# Fitting a Nanobody to an Asp23/Gls24 Family Protein

The target is an Asp23/Gls24 family protein from Actinomycetes, and the binder is a nanobody, with each chain numbered sequentially from its first residue.

Target sequence: MPLPPPAERGATVIPDRVVARIATRVARTALARRAAPPRGGHPEAVAPPDASAATRGGTTRLHLAVDLPYPTDIPGVSLDIQRDVAERVTELTGLPVTEVTVTVRRLVPKAGFARGRVQ

Starting nanobody sequence: QVQLVESGGGLVQAGGSLRLSCAASGRSISDYAIGWFRQAPGKEREIVGAIIPALNILYYADSVRGRVTISRDYAQNTVYLQMNSLKPEDTAVYYCAAAGLRYADGMGLREAYAYWGQGTQVTVSS

Predicted structure:
């Protein structure tokens, strides 16, 4: 049963950890669509996204931590993730999301790409 | 063209904290990726971290992760680098730099940044 829209929920308490789990799941899906793991690379080297959430006064702020392969469209991928997460969290929880901050923890070189060192 | 001026450097004891400022003029920081770099004597200039202020996108280099925070203040047109738990190996000249948003896919790479400040010295004593 889907959650009702925000206007239809009273003082519903959704733990921040549940909001964060939703955000993590959505971010993982968005990354898979936009930044597939490098071919021939080590998938374990690109850690899955982490999320945290803080709900205050009926609105939610989200922080996402991601690893990205590079070169990649960092602003484009990040904006897609921010949009997808904010929309989906609002749909599922009824909480308006007022901010999504993305921290790129690591830029992981694609197989064969060297950061100034060429074989 | 954007012009950048760093400030806030100085001498600090190991374990201490310092906040650097990168004041921009000529253009809004919202038009750029803003990176913090450092160069120790005899070493190559290396990234510390970066922010795309308009998009709330942050990056931190592994060497400083957990010890630095980058933030911005639009009213002052300024980006800050807060450094905590400072170590002698953090001693360097610190630079801020700006890259146009069309180059922001390289926000972790020195080559993306076209506009540079003059640098501010940070010295961490034991």
């Amino acid at each position: 049963m889907p959650l009702p829209p925000p206007a239809e929920r009273g003082a519903t308490v959704i733990p921040d950890r549940v909001v964060a789990r939703i955000a993590t799941r959505v971010a993982r899906t968005a990354l898979a669509r936009r930044a597939a793991p490098p071919r021939g690379g080590h998938p374990e080297a690109v850690a899955p996204p982490d999320a945290s959430a803080a709900t205050r006064g009926g609105t939610t702020r989200l922080h996402l931590a991601v690893d990205l392969p590079y070169p990649t469209d960092i602003p484009g991928v990040s904006l897609d993730i921010q949009r997808d997460v904010a929309e989906r969290v609002t749909e599922l929880t009824g909480l308006p999301v007022t901010e999504v901050t993305v921290t790129v923890r690591r830029l992981v070189p694609k197989a064969g790409f060297a950061r100034g060192r060429v074989q | 063209q954007v012009q950048l001026v760093e400030s806030g450097g100085g001498l600090v004891q190991a374990g201490g904290s310092l906040r650097l400022s990168c004041a921009a003029s000529g253009r809004s920081i919202s038009d750029y990726a803003i990176g913090w770099f450092r160069q120790a004597p005899g070493k190559e200039r290396e990234i510390v971290g970066a922010i795309i202020p308009a998009l709330n996108i942050l990056y931190y280099a592994d060497s400083v992760r957990g010890r630095v925070t980058i933030s911005r203040d639009y009213a002052q047109n300024t980006v800050y680098l807060q450094m905590n738990s400072l170590k002698p190996e953090d001693t360097a000249v610190y630079y801020c730099a700006a890259a146009g948003l069309r180059y922001a896919d390289g926000m972790g790479l020195r080559e993306a940044y076209a506009y540079w400040g003059q640098g501010t010295q940070v010295t961490v004593s034991s």

The structures and the binding outcomes described here were all computed, not measured, and any of them could be wrong.

## Trial 1: L58I

The first mutation, L58I, exchanged one aliphatic residue for another in the second binding loop, CDR2. For this variant, predicted affinity for the target fell relative to the working design, which at this point was the starting nanobody.

Leucine and isoleucine have the same size and greasiness and differ only in where the side chain branches. Neither the starting design nor the variant was placed reliably against the target, so there were no contacts to compare and the drop went unexplained. Leu58 stayed.

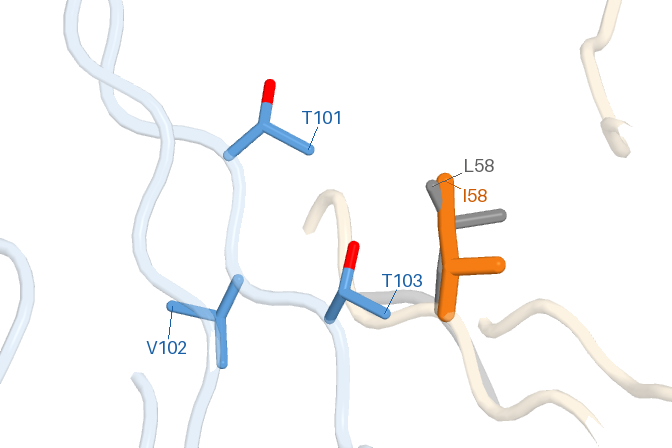
The L58I mutation, with the old side chain in gray, the new one in orange and target residues Thr101, Val102 and Thr103 in blue. Only one of the repeated predictions is pictured each time, with dashes for its possible hydrogen bonds; the discussion ignores those that don't recur across predictions.

## Trial 2: I57L and D105N

Two mutations were made together: I57L in CDR2, and D105N in the third binding loop, CDR3. The modelled interface of the double mutant was likely better than that of the working design.

The starting design had offered no dependable picture of either residue. In the new model, the binder's Leu57 sat against Ser78 and Val102 of the target. Its Asn105 rested on the target's Asp73, and the asparagine side chain hydrogen-bonded to the backbone of Ile74. Asparagine is close to aspartate in size but carries no charge, so removing a negative charge beside Asp73 may have helped. The two changes arrived together, however, and the gain cannot be divided between them. Both were carried forward.

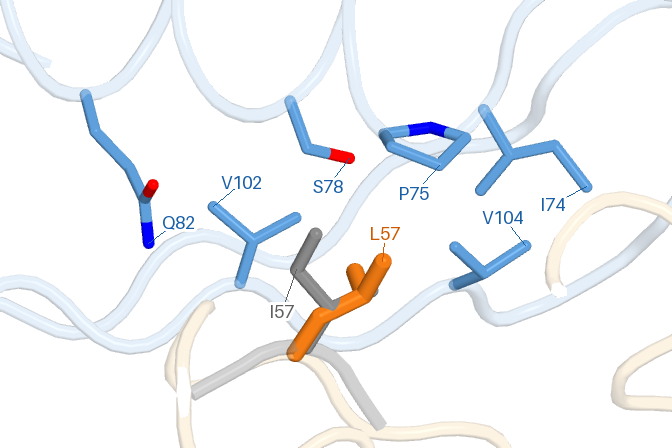
The I57L mutation, shown with target residues Ile74, Pro75, Ser78, Gln82, Val102 and Val104.

## Trial 3: N56Y and L58F

This pair placed two aromatic residues in CDR2, N56Y and L58F. The double mutant was predicted to bind the target far less tightly than the working design.

In the working design, Asn56 lay against the target's Thr101 and shared a backbone-to-backbone hydrogen bond with Val102. Leu58 made similar backbone bonds with Val102 and Val104, while its side chain covered Thr103. With both mutations in place, the model found no trustworthy position for either residue. One or both rings may have been too bulky for the space, but this trial could not say which. The working design was unchanged.

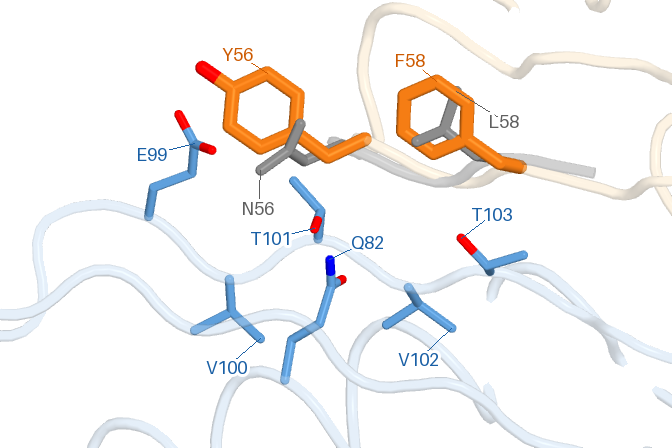
The N56Y and L58F mutations, shown with target residues Gln82, Glu99, Val100, Thr101, Val102 and Thr103.

## Trial 4: N56Y

Here N56Y was tested alone, with Leu58 left in place. The binder bearing it was predicted to stick to the target far worse than the working design did.

Asn56 had been a compact residue touching Thr101, with its backbone bonded to that of Val102. Tyr56 had no reliable placement at all. Tyrosine is much larger than asparagine, and that extra bulk probably did not fit so close to the target strand. The result also showed that N56Y was enough by itself to spoil the prediction, which left the effect of L58F in the previous trial open. Asn56 was kept.

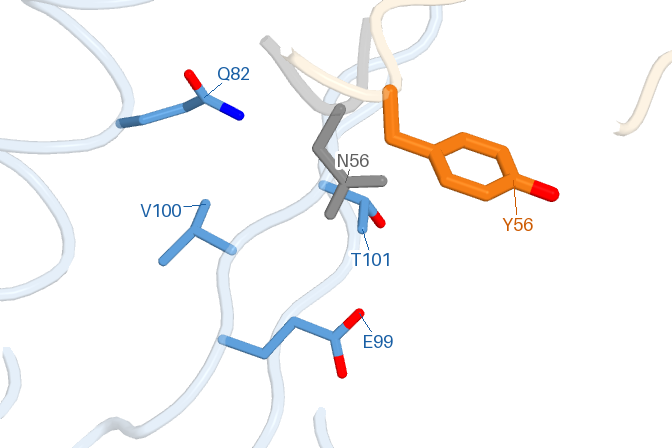
The N56Y mutation, shown with target residues Gln82, Glu99, Val100 and Thr101.

## Trial 5: L57R

The mutation L57R put a long, positively charged side chain in the middle of CDR2. For this variant, the predicted strength of binding shrank greatly.

Leu57 had been packed against the target's Ser78 and Val102. Once arginine replaced it, the model no longer gave a believable pose. The likely reason is charge: a leucine can bury itself against a valine at little cost, whereas an arginine must give up water to do so. Leu57 remained in the working design.

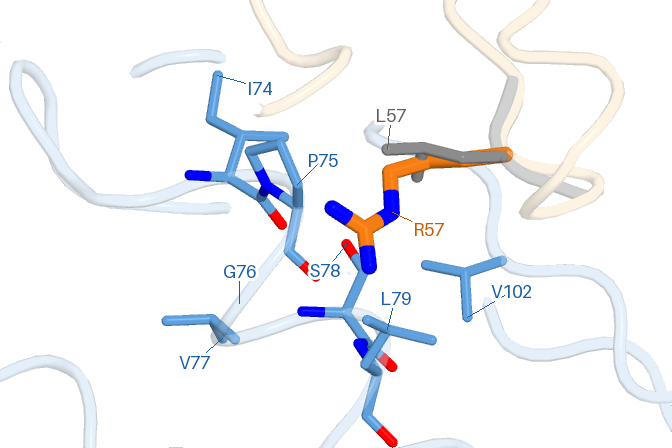
The L57R mutation, laid onto the earlier design's pose, with target residues Ile74, Pro75, Gly76, Val77, Ser78, Leu79 and Val102.

## Trial 6: N56D and L57F

Two neighbors in CDR2 changed at once, N56D and L57F. For the double mutant, predicted affinity for the target fell far below that of the working design.

Before the change, Asn56 touched Thr101 and was joined through its backbone to Val102, while Leu57 filled the space beside Ser78 and Val102. Afterward, neither new residue could be placed with confidence. The aspartate brought a negative charge to a stretch that includes the target's Glu99, which may have been unfavorable. The phenylalanine was larger than the leucine it replaced, and the trial did not separate the two effects. Neither mutation was carried forward.

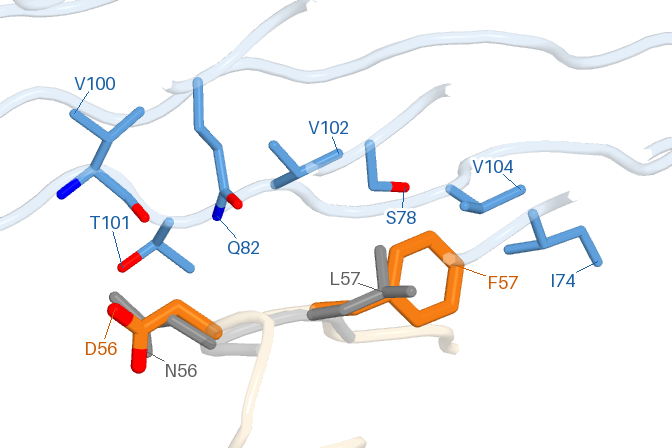
The N56D and L57F mutations, laid onto the earlier design's pose, with target residues Ile74, Ser78, Gln82, Val100, Thr101, Val102 and Val104.

## Trial 7: N105E

In CDR3, N105E replaced a neutral amide with a longer, negatively charged acid. The modelled interface was likely far worse than that of the working design.

Asn105 had packed on the target's Asp73 while its side chain hydrogen-bonded to the backbone of Ile74. The glutamate had no dependable pose. Its negative charge would probably have been repelled by Asp73, a reading that also agrees with the earlier gain when D105N was one of two changes. Asn105 stayed.

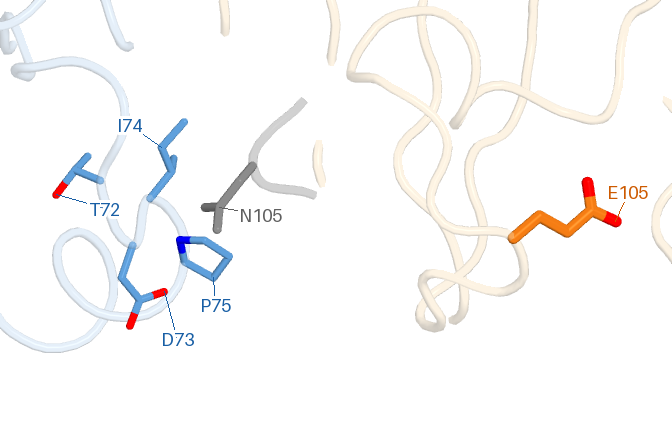
The N105E mutation, laid onto the earlier design's pose, with target residues Thr72, Asp73, Ile74 and Pro75.

## Trial 8: L58F and G108M

L58F returned, this time beside an unchanged Asn56, and was joined by G108M in CDR3. The double mutant was predicted to bind the target more tightly than the working design.

Phe58 kept the backbone hydrogen bonds with Val102 and Val104 that Leu58 had made, and its side chain reached Thr101 as well as Thr103. At position 108, glycine had made no lasting contact, while Met108 lay against the target's Tyr70, Ile74 and Leu107. Both mutations added nonpolar surface, which plausibly helped, though their shares of the gain are unknown. Both joined the working design.

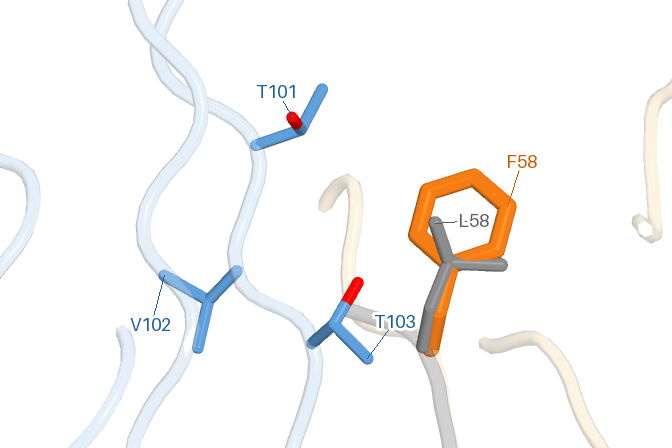
The L58F mutation, shown with target residues Thr101, Val102 and Thr103.

## Trial 9: N56R and L57V

This trial changed two CDR2 residues, N56R and L57V. The binder bearing both was predicted to stick to the target about as well as the working design.

Arg56 kept the contact with Thr101 and the backbone bond with Val102, and it also reached the target's Glu99. Val57 still touched Ser78 but lost Val102. Elsewhere, the binder's Ile52 now met Pro75 and its Leu109 met Val118. The attraction between arginine and Glu99 may have offset the loss from a shorter side chain at 57. Because the pair brought no predicted gain, the working design kept Asn56 and Leu57.

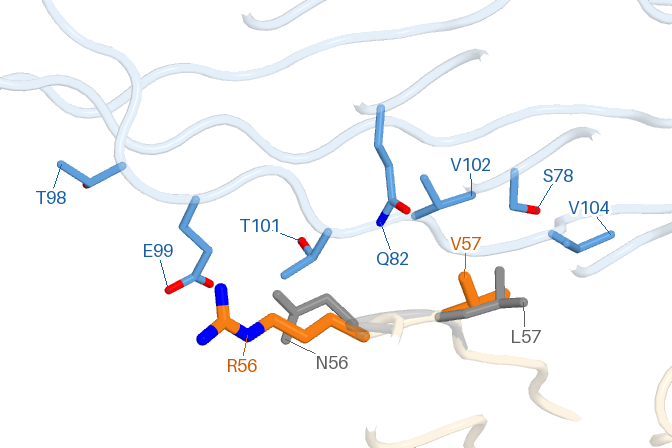
The N56R and L57V mutations, shown with target residues Ser78, Gln82, Thr98, Glu99, Thr101, Val102 and Val104.

## Trial 10: L109Q

L109Q exchanged a greasy CDR3 residue for a polar one of similar length. For this variant, the predicted strength of binding shrank.

Leu109 had made only glancing contact with the target's Tyr70. Gln109 formed a hydrogen bond to that same tyrosine, yet the binder's neighboring Met108 lost its own contact with Tyr70. The new bond apparently did not repay the cost of placing a polar group where a nonpolar one had been. Leu109 was retained.

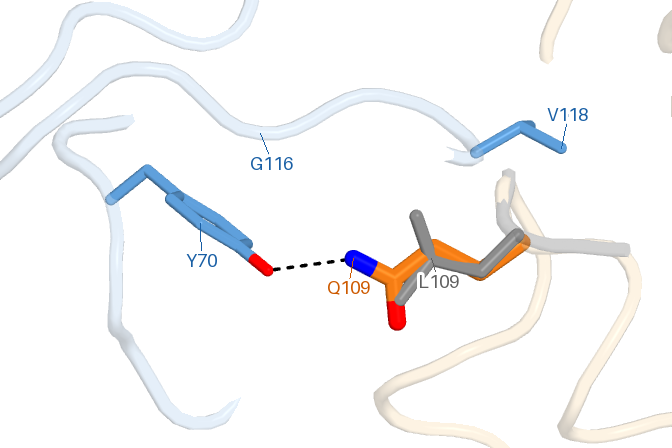
The L109Q mutation, shown with target residues Tyr70, Gly116 and Val118.

## Trial 11: L109S

At the same position, L109S tried a side chain both smaller and more polar. For this variant, predicted affinity for the target fell relative to the working design.

Ser109 made no steady contact with the target, giving up even the light touch on Tyr70, and Met108 again came away from that tyrosine. Loss of nonpolar surface is the simplest explanation, and it fits the glutamine result too. Leu109 stayed in place.

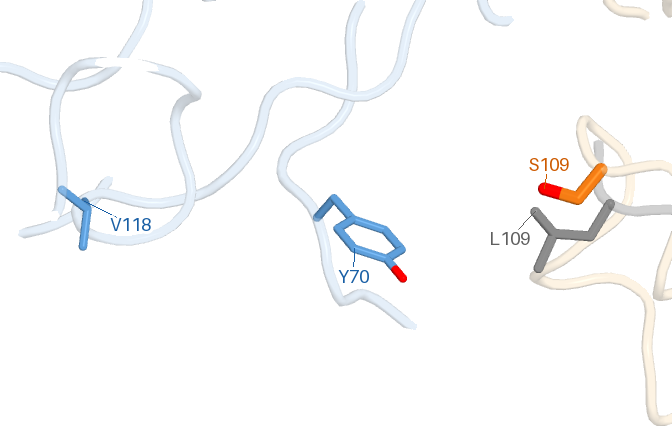
The L109S mutation, shown with target residues Tyr70 and Val118.

## Trial 12: L55I and Y59G

Two more CDR2 positions changed together, L55I and Y59G. The modelled interface was likely far worse than that of the working design.

Leu55 had nestled against the target's Pro75 and Leu79, with its backbone hydrogen-bonded to Gln82. Tyr59 had covered Val104 and Leu107. Neither replacement could be placed reliably. Y59G removed an entire aromatic side chain, probably the more drastic of the two changes, but the trial did not test them apart. Both original residues were kept.

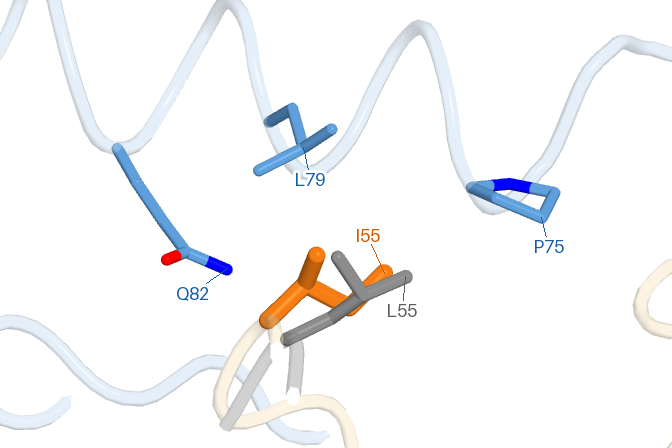
The L55I mutation, shown with target residues Pro75, Leu79 and Gln82.

## Trial 13: M107F

M107F replaced a flexible nonpolar side chain in CDR3 with an aromatic one. The variant was predicted to bind the target more tightly than the working design.

The contacts do not explain why. Met107 had only grazed the target's Ile74, and Phe107 did the same, while the neighboring Met108 lost its contact with Tyr70. That same loss had accompanied both weaker variants at position 109, so it cannot be decisive by itself. Phe107 was carried forward.

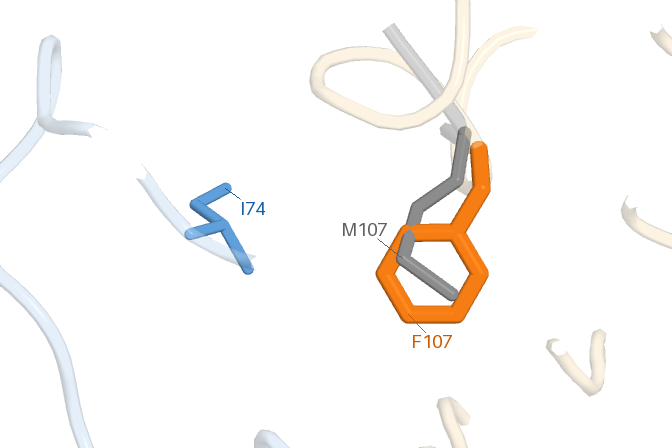
The M107F mutation, shown with target residue Ile74.

## Trial 14: L55K

L55K placed a positive charge at the start of the CDR2 contact stretch. The binder bearing it was predicted to stick to the target far worse than the working design did.

Lys55 still touched Pro75, and its backbone still bonded to Gln82, but the contact with the target's Leu79 was gone. A charged side chain is poorly suited to a nonpolar spot like this one, which likely accounts for the drop. Leu55 remained.

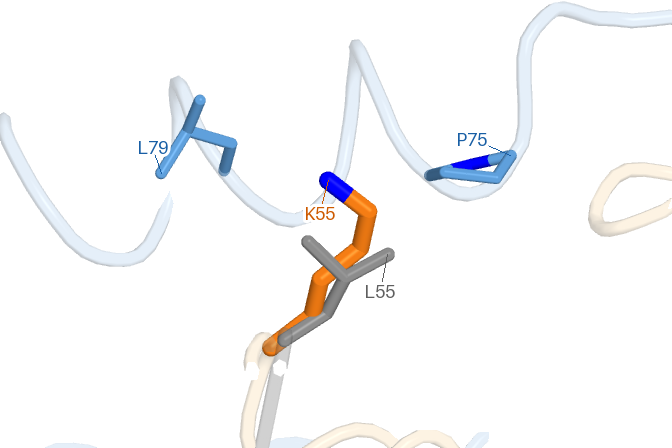
The L55K mutation, shown with target residues Pro75 and Leu79.

## Trial 15: L57N

The last mutation, L57N, put a polar amide where leucine had met Ser78 and Val102. For this variant, the predicted strength of binding shrank greatly.

Asn57 had no reliable pose. As with arginine at this position, a polar group probably could not replace the nonpolar contact with Val102. Leu57 was kept.

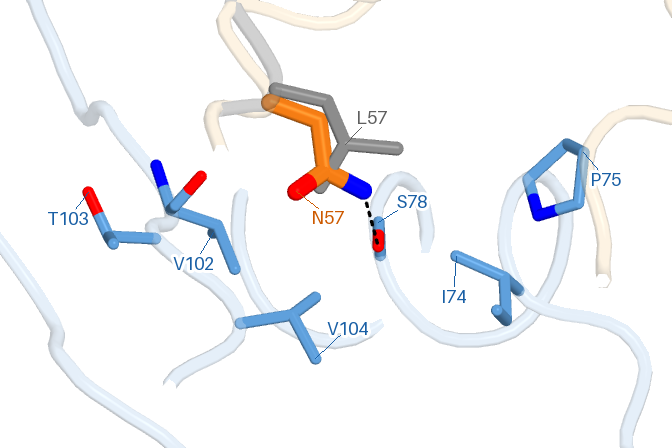
The L57N mutation, shown with target residues Ile74, Pro75, Ser78, Val102, Thr103 and Val104.

## The final design

The best design overall was the one reached in trial 13. It differed from the starting nanobody by I57L, L58F, D105N, M107F and G108M, and was predicted to bind far better.

Final nanobody sequence: QVQLVESGGGLVQAGGSLRLSCAASGRSISDYAIGWFRQAPGKEREIVGAIIPALNLFYYADSVRGRVTISRDYAQNTVYLQMNSLKPEDTAVYYCAAAGLRYANGFMLREAYAYWGQGTQVTVSS

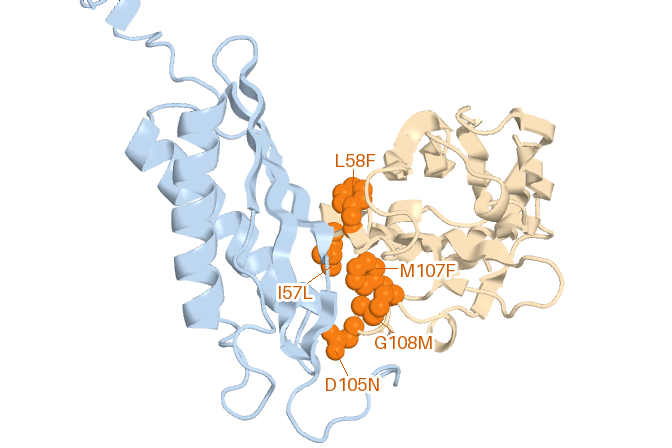
The whole final complex, with the target in pale blue, the binder in pale orange and the side chains that differ from the start as orange spheres.

## What this target wants from a binder

The predictions favor a CDR2 that runs along the target's strand from Glu99 to Val104, held by backbone hydrogen bonds from binder residues 56 and 58. Position 55 favors leucine, set against Pro75 and Leu79; lysine was predicted to be costly there. Position 57 also favors a nonpolar side chain. Arginine and asparagine both did badly, while valine was tolerated alongside N56R. Position 56 suits asparagine, and perhaps arginine near Glu99, but not tyrosine. Phenylalanine at 58 and tyrosine at 59 look favorable, though neither was tested alone.

In CDR3, position 105 favors a neutral side chain that can hydrogen-bond to the target's backbone, as Asn105 did with Thr72 and Ile74 in the final model. A negative charge beside Asp73 is best avoided. Positions 107 to 109 favor nonpolar residues: phenylalanine at 107, for reasons the contacts leave unclear; methionine at 108, seen only in combination with L58F when introduced; and leucine at 109, where both polar replacements were predicted to weaken binding.